Interviewer: The target is CRISPR-associated protein Cas2 from Pseudomonas: MIRVLLSLDLEKSEDQRDDFYAILESKGWKKTKDVDTVWTIKFTKLDPDNEDHYKRIRNRLASVFIEAATELKLKRVRYVAQLGNAEVIARVIKKADDKYKCFGGVLYPEK

The starting nanobody, numbered sequentially along its chain, is: DVQLQASGGGSVQAGGSLRLSCVASQNILLFIFVGWYRQVPGSQRERVALIYRDVPIYAGSVEGRFTISRDNAKNSIYLQMNNLKPEDSAVYYCRARSRGRYWGQGTQVTVSS

The predicted pose of the binder on its target:
Amino acid sequence: MIRVLLSLDLEKSEDQRDDFYAILESKGWKKTKDVDTVWTIKFTKLDPDNEDHYKRIRNRLASVFIEAATELKLKRVRYVAQLGNAEVIARVIKKADDKYKCFGGVLYPEK
Amino acid sequence: DVQLQASGGGSVQAGGSLRLSCVASQNILLFIFVGWYRQVPGSQRERVALIYRDVPIYAGSVEGRFTISRDNAKNSIYLQMNNLKPEDSAVYYCRARSRGRYWGQGTQVTVSS
């Protein structure tokens, strides 16, 4: 089992945010009650000792958020995620070359 | 260019049931979202139940009591509301989304203690 904790930042209107949240709920994600941007999901059949399974999760996150951004025409989706005991990742979904793509993000401020 | 007409509201005692209907002027398969929102005076509209493509999604407060469905042949969306509580009293709005967002006129649901 690999558990995922994720925090989202959307650059969009309230109505688009609610529809984006509905897309995540339809895919089994759970929003936390008191922390507004935080979501969880668990992958019960994936092995925490198999590095390829973490790659599957990373690719699935990118594909879900690209789908949501495309359908809702979002300007940008930023997310930070902890996948099991792997290093924290940061990503940005935005339009480039007329397509939504996933880019690496900056996790910590630079000095 | 899309019209949504909601009906089926009314007054009912707590524990009762109501079924809301919403008829669309266009083929509902063209929408990526169809569903129901509700609003009490002085508050924002809140999501009650929604179908994203073929997946129903419910607010936690109604899960297990409400069932959303659609009938594509009749261009209709339904909300079966069972075990109604006074806090379910609100104006219920049908909503659809494709490229644009479309709202029906509200239908009042009133649940008495």

Designer: All structures and binding changes here are computed predictions, unconfirmed by measurement.

Interviewer: Give a verdict on the binder replacement Y52S: tighter, looser or the same predicted binding?

Designer: Much looser, as predicted against the starting design, our reference. In CDR2, Y52 lies against target I23, S26 and E71 and hydrogen-bonds to E67 and E71. Serine offers only a hydrogen bond to S26. Binder D54 gains a salt bridge to target K27, but that apparently cannot make up for the ring's reach and packing.

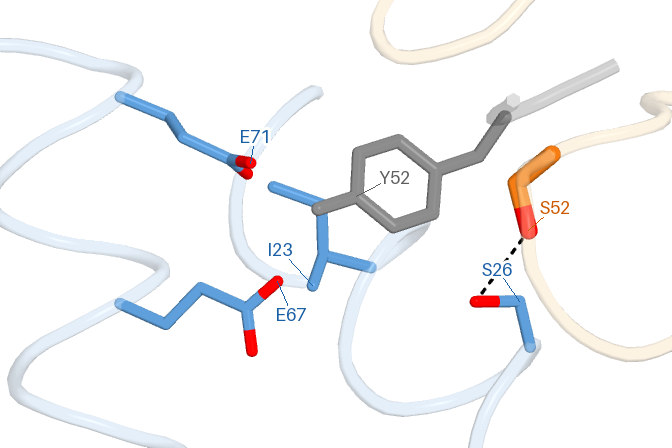
Y52S beside target I23, S26, E67 and E71, with the old side chain gray, the new one orange and target residues blue. Here and below, any dashes link polar atoms that lie close in one sampled model; the discussion ignores those that don't recur across predictions.

Interviewer: Weaker or stronger: the binder with I57H and R97F?

Designer: Far weaker in the prediction. In CDR2, I57 touches target A22, E25 and S26, while histidine keeps only S26. In CDR3, phenylalanine retains R97's contact with target L72 but cannot form its salt bridges to D15 and D19. Either loss could matter, and this variant does not separate them.

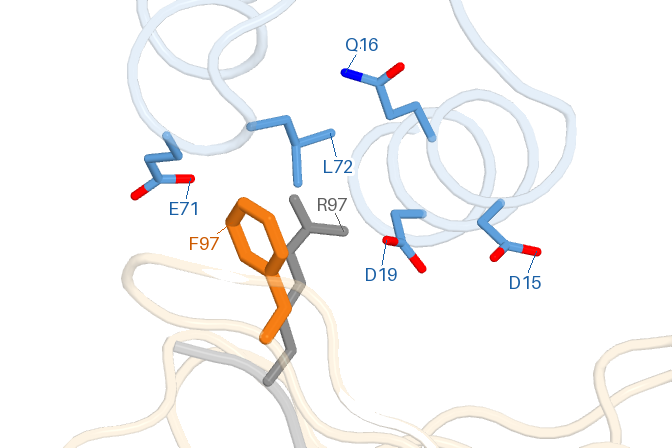
R97F with target D15, D19 and L72.

Interviewer: Can the Y52T variant out-bind the reference?

Designer: No, it is predicted to fall short. Threonine touches and hydrogen-bonds to target S26, but gives up tyrosine's contacts with I23, E67 and E71. Its extra methyl group may explain why it suffers less than serine, though both seem too short to span this patch.

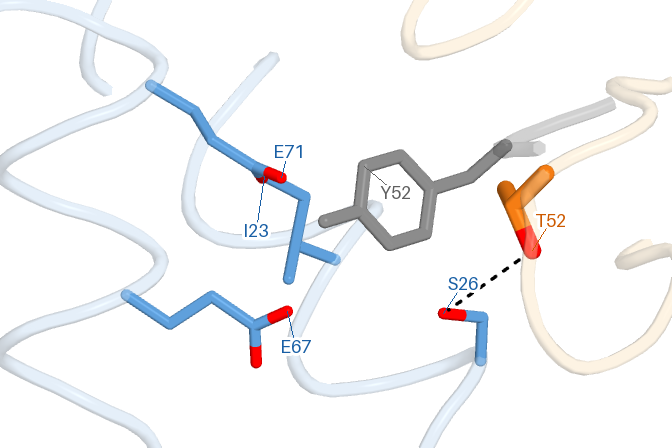
Y52T with target I23, S26, E67 and E71.

Interviewer: Claim: the I57V variant is a better binder than the reference. Agree or disagree?

Designer: Agree, it is predicted to bind better, and it becomes the reference. Valine, one carbon smaller, stays against target E25 and S26, while binder L50 takes over the contact with A22. A compact side chain may sit more comfortably against this helix. The contacts alone do not explain the gain, especially as binder Y52 loses its hold on target E71.

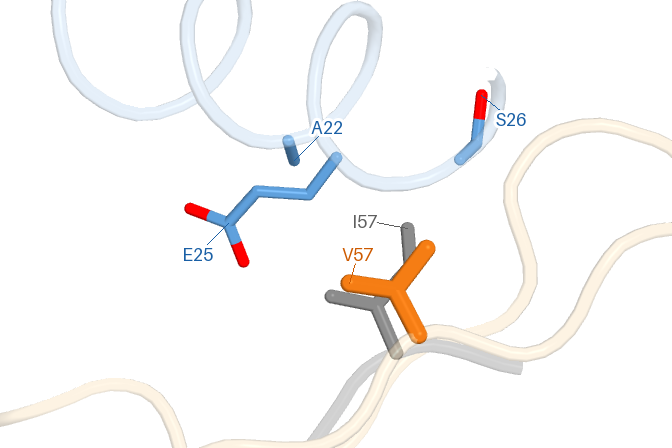
I57V with target A22, E25 and S26.

Interviewer: What is the verdict on R97M: tighter, looser or the same?

Designer: About the same predicted binding, so arginine stays. Methionine trades the salt bridge to target D19 for nonpolar contact with L72. Meanwhile, binder R101 switches its salt bridge from target D15 to D19, which suggests that neighboring arginines can cover for each other.

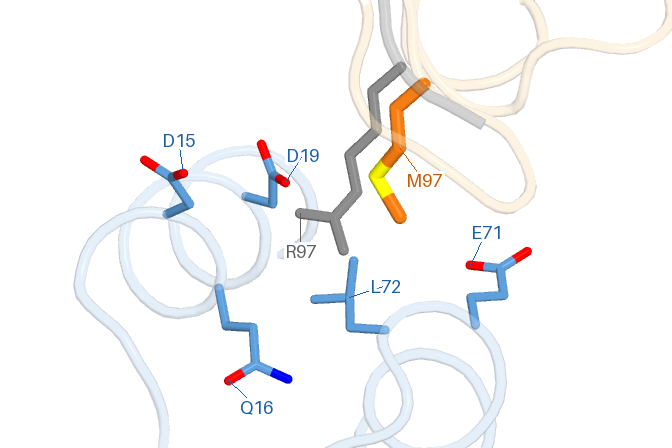
R97M with target D15, D19 and L72.

Interviewer: Is the binder weaker or stronger with Y52L and R101F together?

Designer: Much weaker, by prediction. In the reference, Y52 rests on target I23 and S26 and hydrogen-bonds to E67, while R101 in CDR3 pairs with target D15. Neither new side chain can make those polar interactions. The variant cannot be placed reliably on the target, so its contacts are unknown, as is each replacement's share of the loss.

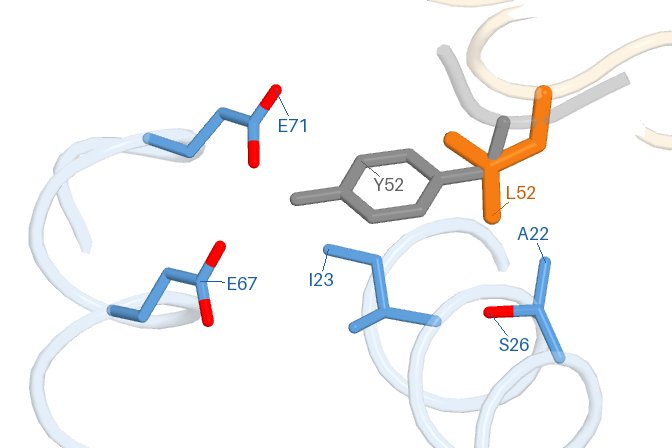
Y52L with target I23, S26, E67 and E71.

Interviewer: Can R53K out-bind the reference?

Designer: No, the prediction is a tie. R53 in CDR2 forms a salt bridge with target E71, and lysine pairs with both E67 and E71. The added partner brings no clear benefit, so a positive charge near these glutamates may be all that is useful. R53 stays.

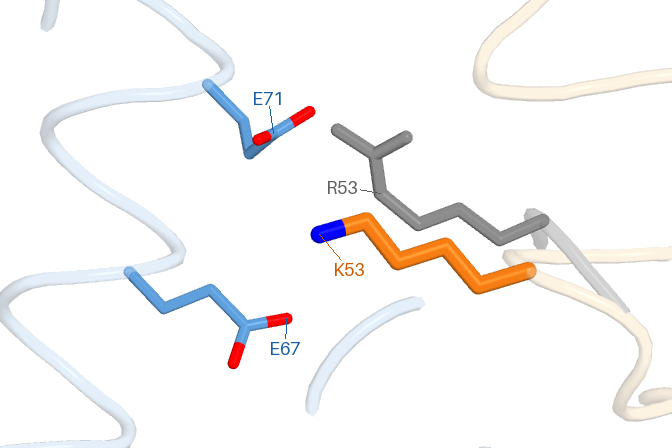
R53K with target E67 and E71.

Interviewer: Suppose I claim that V57L makes a better binder. Do you agree?

Designer: I disagree; it is expected to bind worse. Leucine keeps valine's contacts with target E25 and S26 and adds A22, and binder Y52 regains its hydrogen bond to target E71. Those gains do not account for the result. Perhaps the longer, differently branched side chain fits the helix less well.

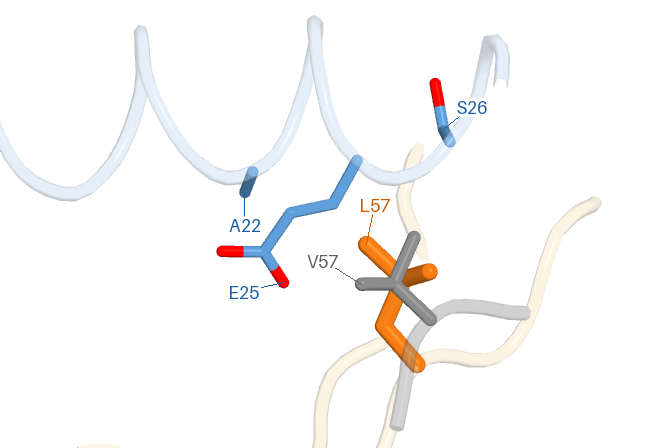
V57L with target A22, E25 and S26.

Interviewer: Give a verdict on Y52F with V57L: tighter, looser or the same?

Designer: Far looser, as modelled. L57 again touches target A22, E25 and S26. F52 keeps target I23, but loses S26 and the hydrogen bond to E67. Since V57L alone costs less, the further drop points to a role for tyrosine's hydroxyl, at least alongside L57.

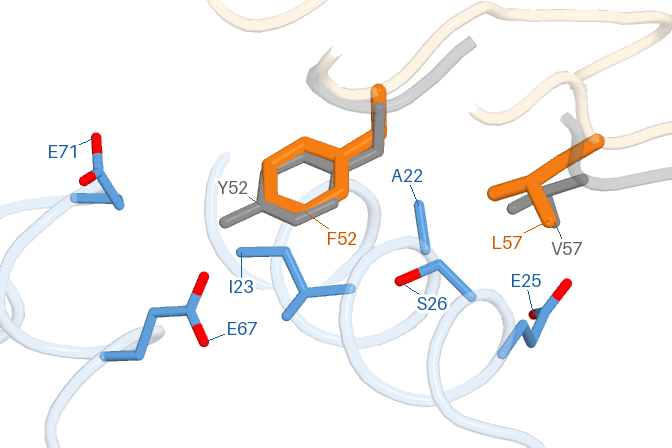
Y52F and V57L with target A22, I23, E25, S26, E67 and E71.

Interviewer: Weaker or stronger with V57F?

Designer: Predicted binding is much weaker. Phenylalanine touches target E25 and S26 just as valine does, but its surroundings shift. Binder F33 loses target I23 and binder V55 loses target S26, although binder Y52 and R53 gain contacts with the target's E71 and E67. I infer that the bulky ring disturbs how its neighbors sit.

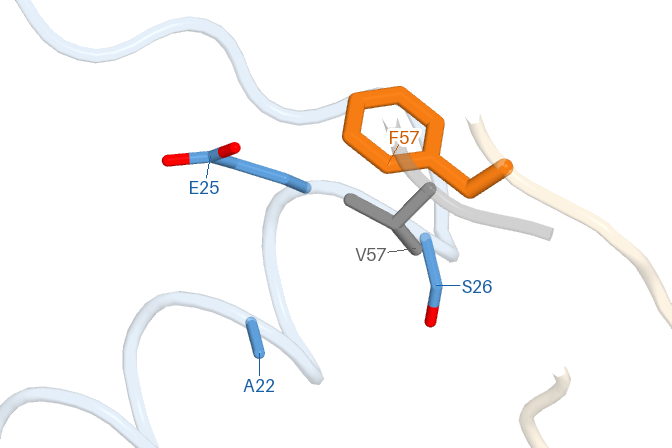
V57F with target A22, E25 and S26.

Interviewer: Can the R95Y variant bind more tightly than the reference?

Designer: No, they are computed to be about level, and R95 stays. This CDR3 arginine forms salt bridges with target D15 and D19, whereas tyrosine lies against D19 and hydrogen-bonds to it. Binder R101 also picks up a salt bridge to D19, which may help offset the missing charge.

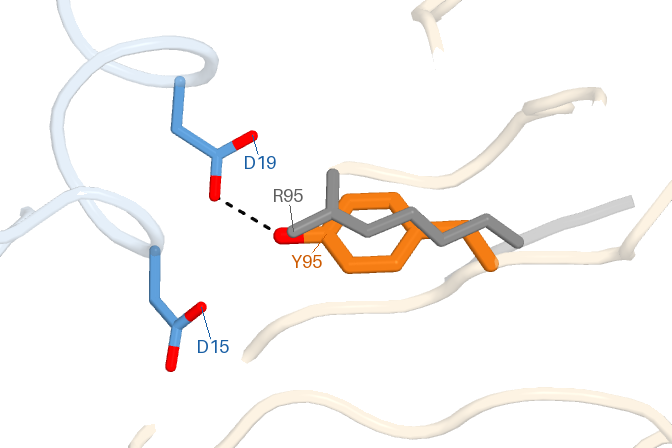
R95Y with target D15 and D19.

Interviewer: Claim: R99D improves on the reference. Agree or disagree?

Designer: Disagree; predicted binding is about equal. R99 in CDR3 sits near another positive charge, target K73, and aspartate turns that into a salt bridge. It looks attractive, but an exposed charge pair can be worth little because water competes for both partners. That may apply here, and the replacement is not kept.

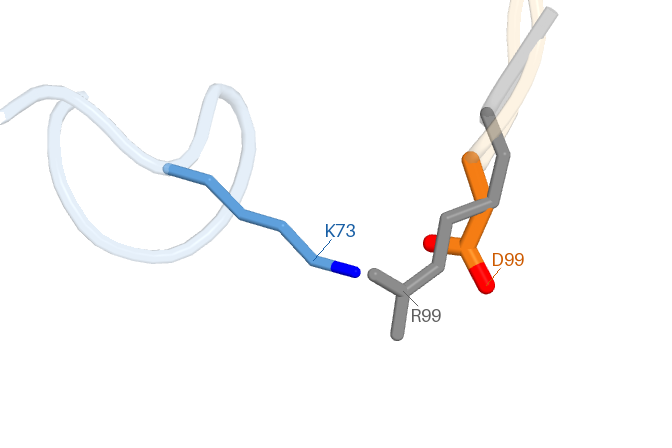
R99D with target K73.

Interviewer: Your verdict on F33N with R101E: tighter, looser or the same?

Designer: Tighter in the prediction, and this variant becomes the reference. In CDR1, F33 lies against target D19 and I23, while asparagine hydrogen-bonds to D19, plausibly a better match for a carboxylate. E101 gives up arginine's salt bridge to target D15 and finds no lasting partner. Elsewhere, binder I32 moves from target E71 to L72, binder R53 settles against target E67, and binder R97 hydrogen-bonds to the backbone of target D15. Neither replacement can be credited alone.

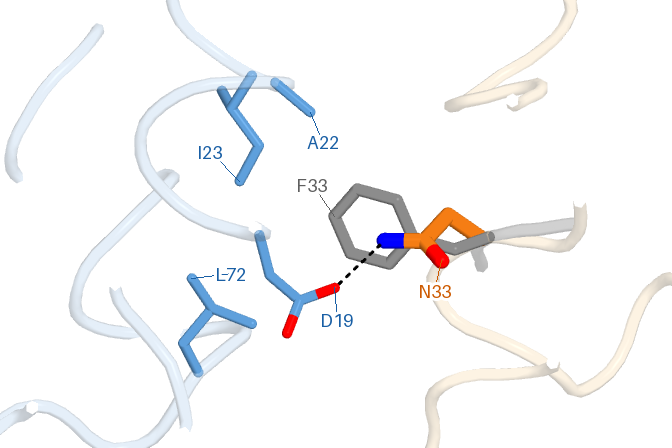
F33N with target D19, A22, I23 and L72.

Interviewer: On this reference, is the binder weaker or stronger with R53K?

Designer: Neither, according to the prediction. Lysine preserves both of arginine's salt bridges, to target E67 and E71, and loses only the packing against E67. Again the charge seems to matter more than the side chain carrying it, and R53 remains.

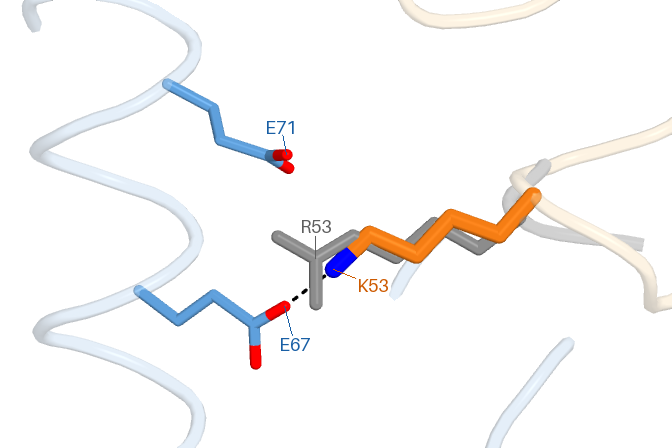
R53K beside target E67 and E71.

Interviewer: Can a variant with I32V and V57H out-bind the reference?

Designer: No, it is predicted to fall far short. In the reference, I32 in CDR1 touches target L72, and V57 now touches target A22, E25 and S26. No dependable bound arrangement emerges for the variant, so I cannot describe new contacts. A poor fit for histidine would agree with the other larger residues at 57, but shortening I32 could also contribute.

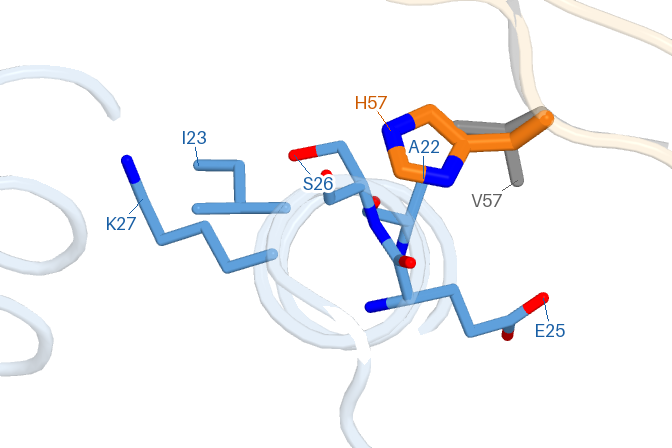
V57H, laid onto the reference's pose, with target A22, E25 and S26.

Interviewer: Claim: the N33H variant binds better than the reference. Agree or disagree?

Designer: Disagree; its modelled binding is far worse. Histidine rests against target D19 and I23, as phenylalanine does, and lacks asparagine's hydrogen bond to D19. Binder I32 returns from target L72 to E71, and binder R97 loses its bond to the target's D15 backbone. This suggests that the small amide supports an arrangement that neither ring does.

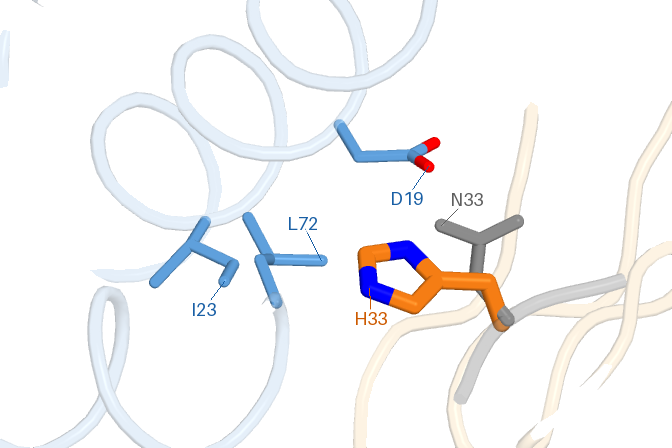
N33H with target D19, I23 and L72.

Interviewer: Which design is best overall?

Designer: The one carrying F33N, I57V and R101E. It is predicted to bind far better than the start, with a confidently modelled interface. Its sequence is: DVQLQASGGGSVQAGGSLRLSCVASQNILLFINVGWYRQVPGSQRERVALIYRDVPVYAGSVEGRFTISRDNAKNSIYLQMNNLKPEDSAVYYCRARSRGEYWGQGTQVTVSS

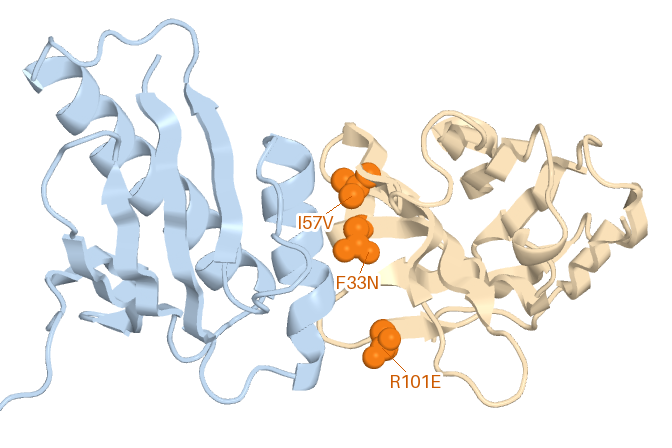
The whole final complex, with the target pale blue, the binder pale orange and the side chains from F33N, I57V and R101E as orange spheres.

Interviewer: What does this target want from a binder?

Designer: The predictions favor polar and positive partners for its acidic, helical surface, combined with compact packing. At binder position 52 they favor tyrosine, whose ring covers target I23 while its hydroxyl reaches E67 and, in the final design, E71. At 57 they favor valine against target A22, E25 and S26, flanked by binder L50 and V55. At 33 they favor asparagine bonded to target D19, though it is seen only alongside E101.

Around these, binder position 53 accepts arginine or lysine opposite target E67 and E71. Binder R95 and R97 pair with target D19, yet tyrosine at 95 or methionine at 97 is tolerated while R101 is present. The framework's Y37 bonds to target D18, and its R47 to D18 and E25, but their importance is untested.

The predictions argue against shrinking Y52 or removing its hydroxyl, going larger than valine at 57, or placing histidine at 33. They also give no reason to count an extra contact or salt bridge as a gain in itself.